# Fitting a nanobody to a basic, loop-rich site on a Hint domain protein

A site that mixes positive charge with nonpolar surface poses a double problem: a binder must cover the hydrophobic groups without pulling arginines and lysines away from water and leaving them unpaired. The site here, on a Hint domain-containing protein from Shimia, had that mixture, mostly on loops. Nobody made or assayed these binders, so all structures and binding effects are predictions.

Target sequence: MSLATNEQLPLDEFPDADCAEGNEFTGVWTIPGFLGKTKVMTSFGNLPIEALRLRDPVKTRSGHFRKVAWVDQLSLDRDFTFDVPDALPVQIGRGTLGPNFPLTDVCMSPEQIILPTKHGGKPVLARDLVGRPRIIRPFPRTFTYYLFHCGQPEDVLVDGMWCQTSP

Starting nanobody: QVQLVESGGGLVQAGGSLRLSCAASRSISDFGRMGWYRQAPGKQRELVADILGDGSTFYADSVKGRFTIARDNAKNTAYLQMNSLKPEDTAVYYCNALIGDDDFRELWGQGTQVTVSS

A model of the two together, with the target as the first chain:
Amino acid sequence: MSLATNEQLPLDEFPDADCAEGNEFTGVWTIPGFLGKTKVMTSFGNLPIEALRLRDPVKTRSGHFRKVAWVDQLSLDRDFTFDVPDALPVQIGRGTLGPNFPLTDVCMSPEQIILPTKHGGKPVLARDLVGRPRIIRPFPRTFTYYLFHCGQPEDVLVDGMWCQTSP
Amino acid sequence: QVQLVESGGGLVQAGGSLRLSCAASRSISDFGRMGWYRQAPGKQRELVADILGDGSTFYADSVKGRFTIARDNAKNTAYLQMNSLKPEDTAVYYCNALIGDDDFRELWGQGTQVTVSS
Repeated sequence: MSLATNEQLPLDEFPDADCAEGNEFTGVWTIPGFLGKTKVMTSFGNLPIEALRLRDPVKTRSGHFRKVAWVDQLSLDRDFTFDVPDALPVQIGRGTLGPNFPLTDVCMSPEQIILPTKHGGKPVLARDLVGRPRIIRPFPRTFTYYLFHCGQPEDVLVDGMWCQTSP
Repeated sequence: QVQLVESGGGLVQAGGSLRLSCAASRSISDFGRMGWYRQAPGKQRELVADILGDGSTFYADSVKGRFTIARDNAKNTAYLQMNSLKPEDTAVYYCNALIGDDDFRELWGQGTQVTVSS
């Protein structure tokens, strides 16, 4: 690792992902999640994921509401994403995948799994939709992924899309 | 198998008009975006226009004000009305649709040639 200043890592010489929090392996992004304005359906209605708290009852695909058992967030900046560009979000435009699918423009991790509207249909990673019209990779200066699960695998309703969560 | 079939291409004089149709082999009520791309010889394929199920549209800057996209769910067809055609509009035009219902299918037509003579 070359010399590093506070804000100016020597990317030209050693463009490493030297951010210690939130990266278990260097160079490979595997973490799902959503940007904070993304709405999650709860028994209280749609809440931004950044406002989701432990024990909030989220709607699941089985029809039951399940309580949030765990929440976390991971803030990233350009120093990290220059070294690990796979961490950059995927933006899916409103209605691109079907009527109200998604309800609004949504930003998520490329590792987020989305389910098709038909039961038994084949899930997709958000990264695998990139390149289609209205599905892009924005390059924000900073951003935060919000994560949660309900203590077991659940499919939750996010801006009109069924999305996988798991411990 | 869902098919998209384009029609309405051909040879036209500059300043003229053409209407392209893209007929689907089944109901399009659950399709996401439908749209048109074009590819001129030696150039990369570019998005021309698209339309969502709620009627929202996008147009490339090069065609704004001259082209109009429409979608008729009752006829399972999307249309591209092309007015004030220019020689630089010469290309193969491809219909495309995205479906999120089963496996996130992206459908493509075979393309229809549009040639605008000066």

Numbering runs sequentially along each chain, without an antibody scheme, and every replacement is in the binder. At the start, the binder's CDR1 lay against target Thr96, and its CDR2 faced target Arg94 and Arg134. CDR3 made backbone hydrogen bonds around target Lys118 and set its own Phe104 among hydrophobic side chains.

## Leu52 to Glu

Replacing Leu52 with Glu in CDR2 made predicted affinity fall sharply from that of the starting design. The leucine had rested against target Arg94 and Arg134, whereas the variant could not be placed reliably. Although an acid might seem suited to arginines, their side chains also have nonpolar stretches, which leucine may have covered better.

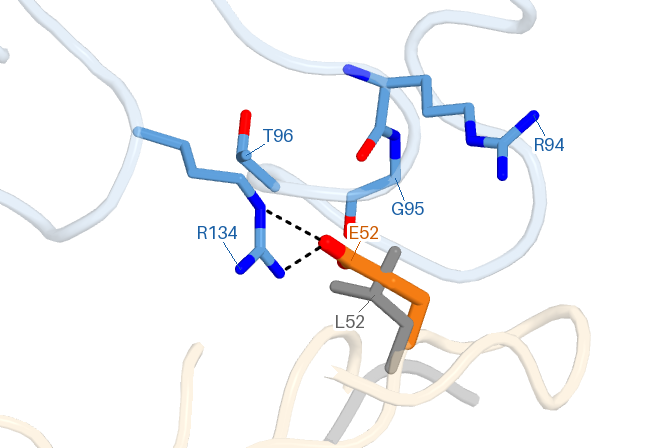
Leu52 to Glu, with the old side chain gray, the new one orange, and target residues including Arg94 and Arg134 blue. The close-ups each come from a single predicted structure, whose polar contacts are dashed; some don't hold up in repeat predictions, and the text doesn't count them.

## Arg33 to Asp and Asp102 to Ala

Arg33 to Asp in CDR1, with Asp102 to Ala in CDR3, was computed to be strongly unfavorable. Arg33 had touched target Thr96 and Pro133, close to the like charge of target Arg134, while Asp102 had lain against target Lys118. Reversing the charge at position 33 could have eased repulsion, but no dependable complex emerged to show what outweighed that.

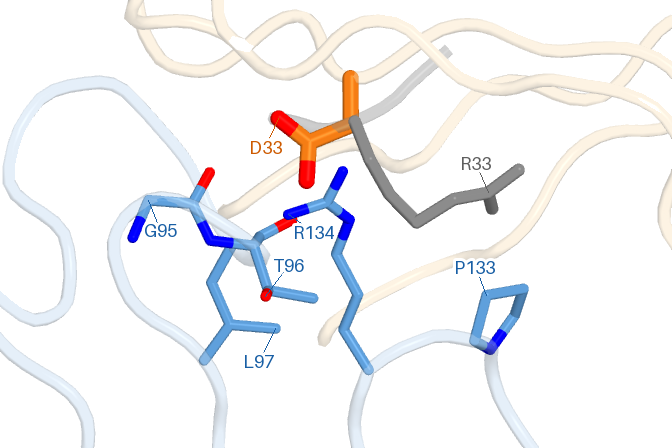
Arg33 to Asp, laid onto the earlier pose beside target Thr96, Pro133 and Arg134.

## Leu52 to Trp and Asp54 to Glu

The predicted effect of Leu52 to Trp with Asp54 to Glu, both in CDR2, was strongly negative. Asp54 had formed a salt bridge with target Arg94, which Leu52 also touched. The variant's binding mode was uncertain, but enlarging both neighbors may have crowded that arginine.

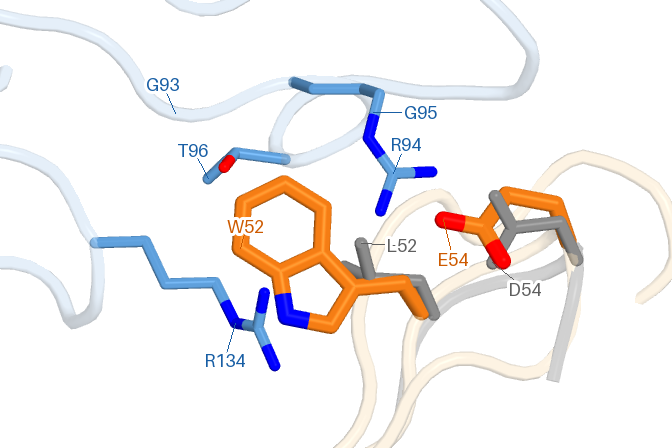
Leu52 to Trp and Asp54 to Glu, superimposed on the earlier pose near target Arg94 and Arg134.

## Asp50 to Asn and Asp101 to Asn

With Asp50 to Asn in CDR2 and Asp101 to Asn in CDR3, predicted affinity decreased greatly, and the model found no convincing placement. Asp50 had paired with target Arg134 through its charge, while Asp101 bonded to target Lys118 through its backbone. Asparagine keeps the backbone but loses the charge, making position 50 the likelier cause.

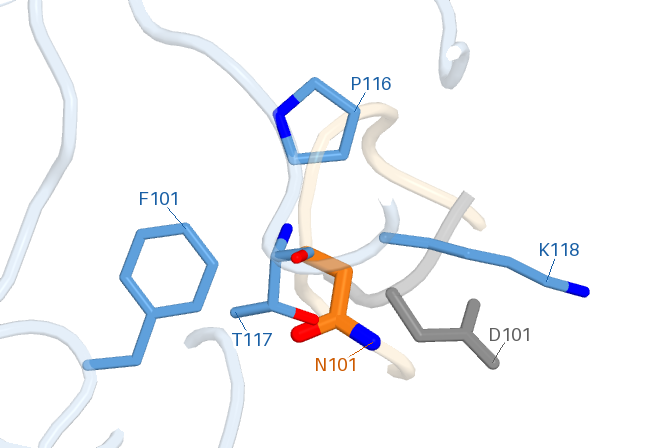
Asp101 to Asn, laid onto the earlier pose near target Pro116, Thr117 and Lys118.

## Asp102 to Glu

Asp102 to Glu in CDR3 increased predicted affinity. The glutamate kept the contact with target Lys118 and the backbone hydrogen bond with target Lys122, and added a salt bridge to Lys118. Its extra methylene probably brought the carboxylate within reach. Elsewhere, binder Arg33 no longer sat close to target Arg134, and binder Leu52 lost contact with target Arg94. This variant became the running best.

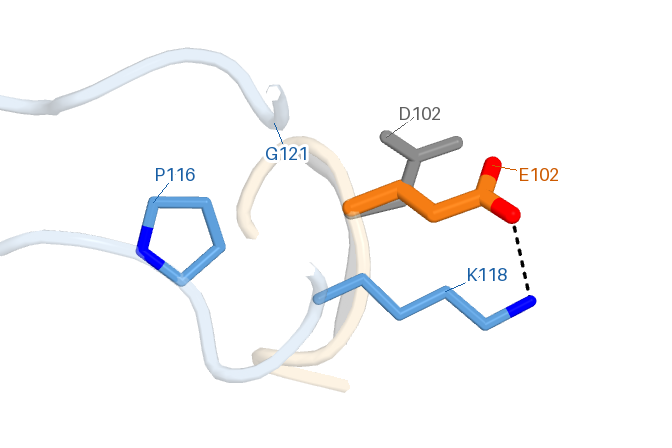
Asp102 to Glu beside target Pro116, Lys118 and Gly121.

## Arg33 to Ile and Leu52 to Ile

When Arg33 to Ile and Leu52 to Ile were added to the running best, predicted affinity rose. Ile33 kept the backbone hydrogen bond with target Thr96 and lay against target Thr96, Pro133 and Arg134. Position 52 shifted its contact from target Arg134 to Arg94.

Compact nonpolar side chains, and less positive charge, plausibly suited this basic surface, though the two contributions could not be separated. Binder Tyr37 lost its contact with target Pro133, and binder Ser56 its hydrogen bond to target Arg94. Both isoleucines were carried forward.

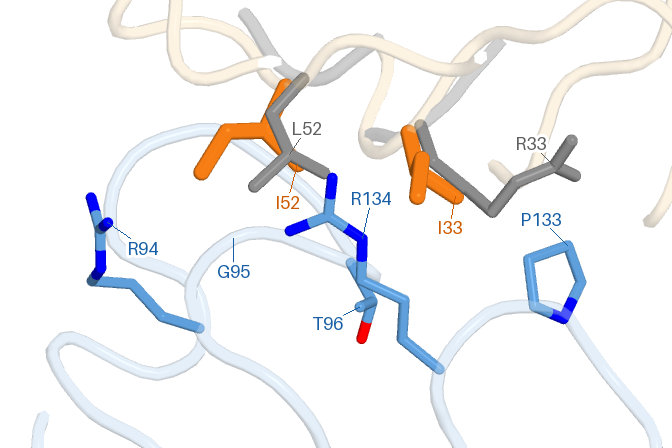
Arg33 to Ile and Leu52 to Ile with target Arg94, Thr96, Pro133 and Arg134.

## Ile52 to Thr and Leu98 to Arg

Ile52 to Thr, combined with Leu98 to Arg in CDR3, was expected to hurt binding badly. Leu98 had nestled against target Leu97 and Arg132, so arginine there would probably bring like charges together. Threonine would also offer target Arg94 less nonpolar surface. Without a trustworthy model of the complex, both explanations remained conjecture.

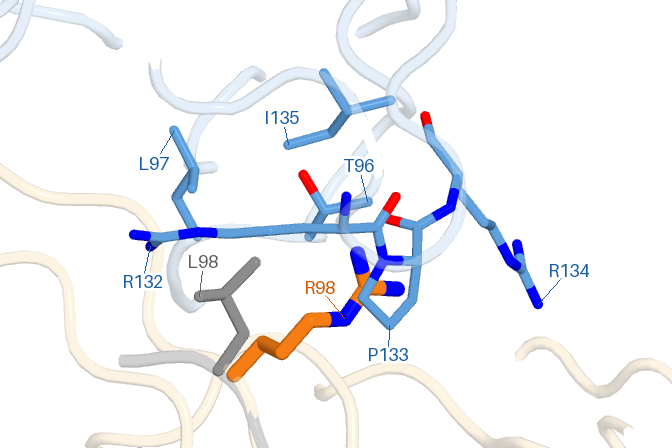
Leu98 to Arg, superimposed on the earlier pose near target Leu97 and Arg132.

## Gly32 to Ser and Ile52 to Ala

After Gly32 to Ser in CDR1 and Ile52 to Ala, predicted affinity fell steeply and the binder's position became uncertain. Gly32 had skimmed the target loop from Gly95 to Gly98, where there may have been little room for a side chain. Alanine, meanwhile, would remove most of the surface that Ile52 presented to target Arg94.

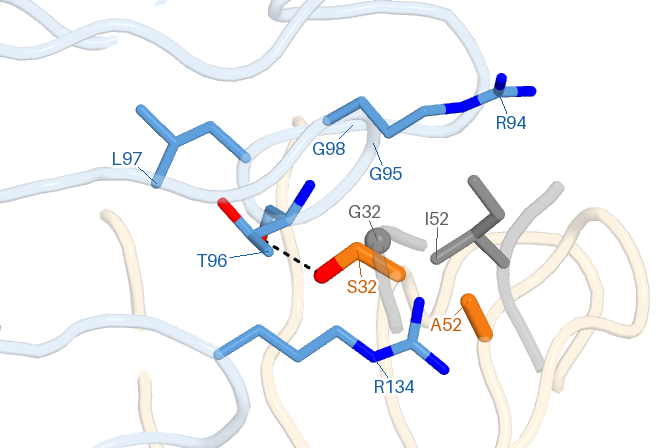
Gly32 to Ser and Ile52 to Ala beside target Arg94 through Gly98 and Arg134.

## Asp30 to Asn and Phe104 to Leu

Asp30 to Asn in CDR1 and Phe104 to Leu in CDR3 together had a large negative predicted effect. Position 30 only grazed the target in either form. Phe104, however, had filled a pocket lined by target Leu97, Phe101, Ile114, Leu115, Pro116, Pro123, Val124 and Leu129. Leucine kept the backbone hydrogen bond to target Arg132 but no longer reached Leu97, Leu115 or Pro123, suggesting an underfilled pocket.

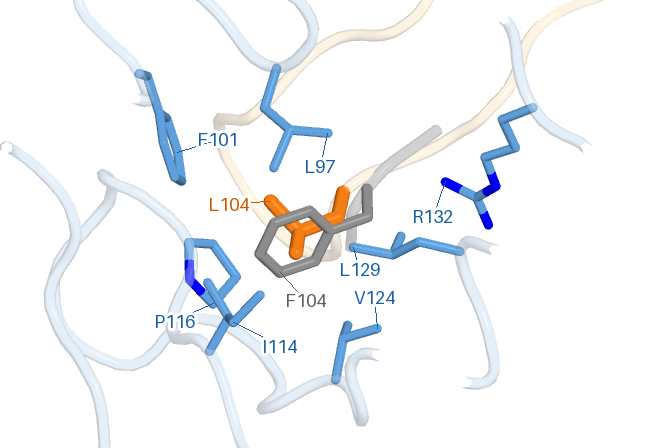
Phe104 to Leu among target Leu97, Phe101, Ile114, Val124 and Leu129.

## Asp50 to Glu and Ile52 to Phe

Pairing Asp50 to Glu with Ile52 to Phe was computed to be highly unfavorable. Glu50 still formed the salt bridge with target Arg134, and Phe52 leaned on that arginine instead of target Arg94. These modest contact changes did not explain so large a loss.

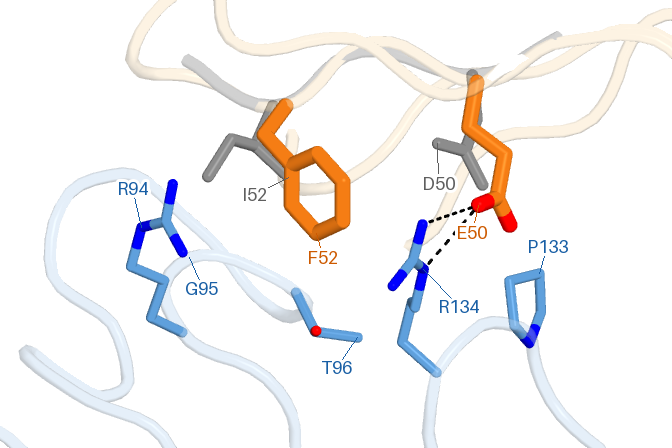
Asp50 to Glu and Ile52 to Phe with target Arg94, Pro133 and Arg134.

## Asp30 to Trp and Asp50 to Asn

Asp30 to Trp with Asp50 to Asn decreased predicted affinity sharply. Despite its size, Trp30 merely brushed target Gly98 and Pro99. Asn50 lost the salt bridge with target Arg134, which binder Phe58 now touched, and binder Asp101 lost its packing against target Lys118. The missing salt bridge seemed the likeliest cause, consistent with the earlier Asn50 variant.

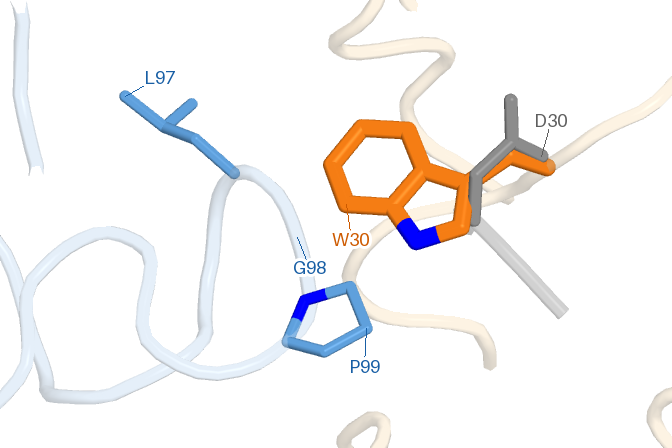
Asp30 to Trp near target Leu97, Gly98 and Pro99.

## Asp54 to Tyr

On its own, Asp54 to Tyr made predicted affinity fall. The tyrosine lay against target Arg94 where the aspartate had formed a salt bridge, and binder Ile52 traded that arginine for target Gly95 and Arg134. Contact with an aromatic ring apparently did not repay the lost charge pairing.

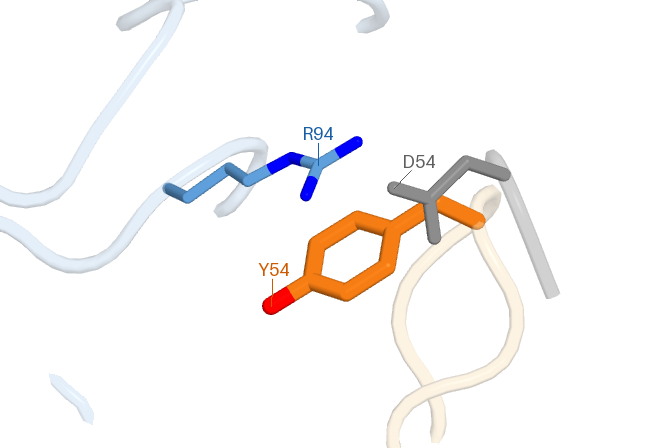
Asp54 to Tyr beside target Arg94.

## Asn96 to Ile and Phe104 to Arg

For Asn96 to Ile with Phe104 to Arg, both in CDR3, the predicted effect was strongly negative, and no reliable complex was obtained. Binder Asn96 had made only glancing contact with target Pro133. The more probable cause was at position 104, where entering the hydrophobic pocket would now mean burying a charge.

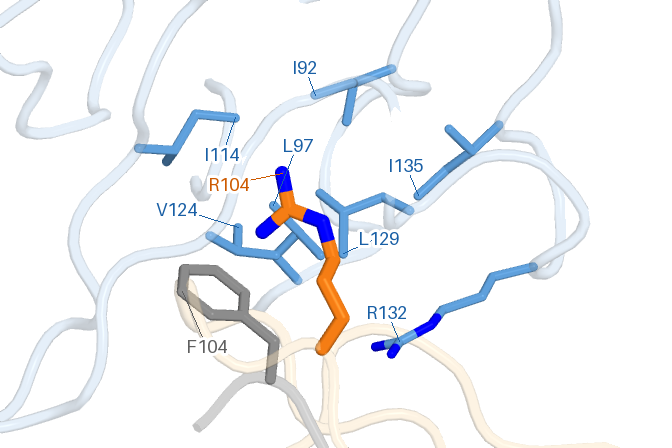
Phe104 to Arg, laid onto the earlier pose among target Leu97, Ile114, Val124 and Leu129.

## Ser56 to Asp and Phe58 to Arg

Ser56 to Asp and Phe58 to Arg, both in CDR2, were together expected to help binding. Both old side chains had been at the fringe of the interface. Asp56 formed salt bridges with target Arg94 and Arg134, plus a backbone hydrogen bond to the latter. Arg58 rested against the same Arg134 despite their like charges. The new salt bridges probably outweighed any repulsion, although neither replacement was tried alone. This variant became the running best.

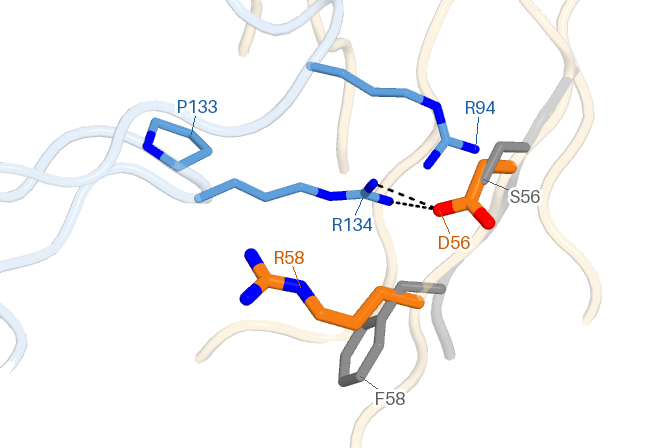
Ser56 to Asp and Phe58 to Arg with target Arg94, Pro133 and Arg134.

## Ser29 to Asn and Phe104 to Trp

Ser29 to Asn in CDR1, with Phe104 to Trp, left predicted affinity essentially unchanged. Position 29 stayed in marginal contact with target Pro99. Trp104 kept the pocket contacts except target Pro123 and added a hydrogen bond to the backbone of target Leu97. Binder Asp103 gained a hydrogen bond to target Lys122, but binder Gly100 and Asp101 lost their backbone pairing with the target. Gains and losses may have cancelled, and neither replacement was kept.

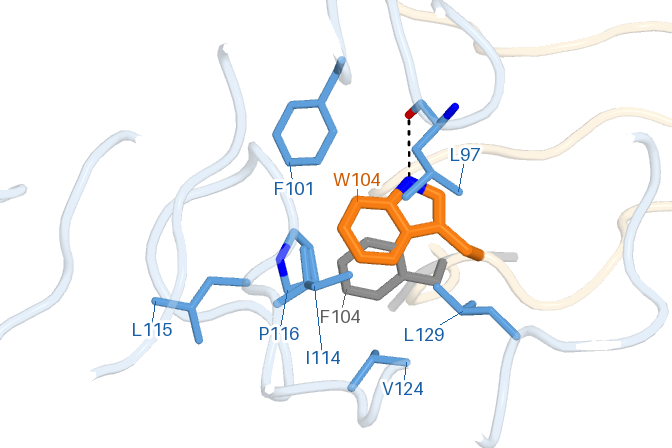
Phe104 to Trp among target Leu97, Phe101, Ile114, Pro116 and Leu129.

## The overall best and what the target wants

The overall best carried Arg33 to Ile, Leu52 to Ile, Ser56 to Asp, Phe58 to Arg and Asp102 to Glu. Its predicted affinity was far above that of the start, and its interface was modelled with confidence.

Final sequence: QVQLVESGGGLVQAGGSLRLSCAASRSISDFGIMGWYRQAPGKQRELVADIIGDGDTRYADSVKGRFTIARDNAKNTAYLQMNSLKPEDTAVYYCNALIGDEDFRELWGQGTQVTVSS

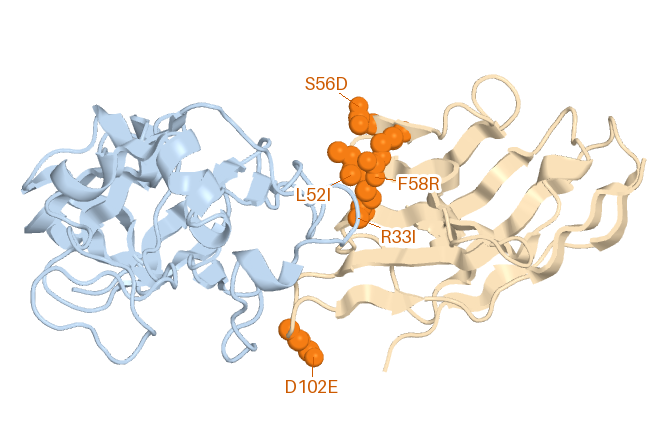
The whole final complex, with the target pale blue, the binder pale orange and the side chains that differ from the start as orange spheres.

The predictions favor acids placed to reach the target's basic residues: aspartates at binder positions 50, 54 and 56 for target Arg94 and Arg134, and glutamate at 102 for target Lys118. They favor medium aliphatic side chains at binder positions 33, 52 and 98, and a large aromatic at 104, where phenylalanine sufficed and the neighboring CDR3 backbone stayed paired with the target.

They disfavor adding acid indiscriminately, as Glu52 showed, and trading the salt bridge at 54 for a ring. Less certainly, since the evidence came from paired replacements, they argue against neutralizing or lengthening Asp50, making position 52 much smaller or larger, putting arginine at 98 or 104, and shrinking the side chain that fills the hydrophobic pocket.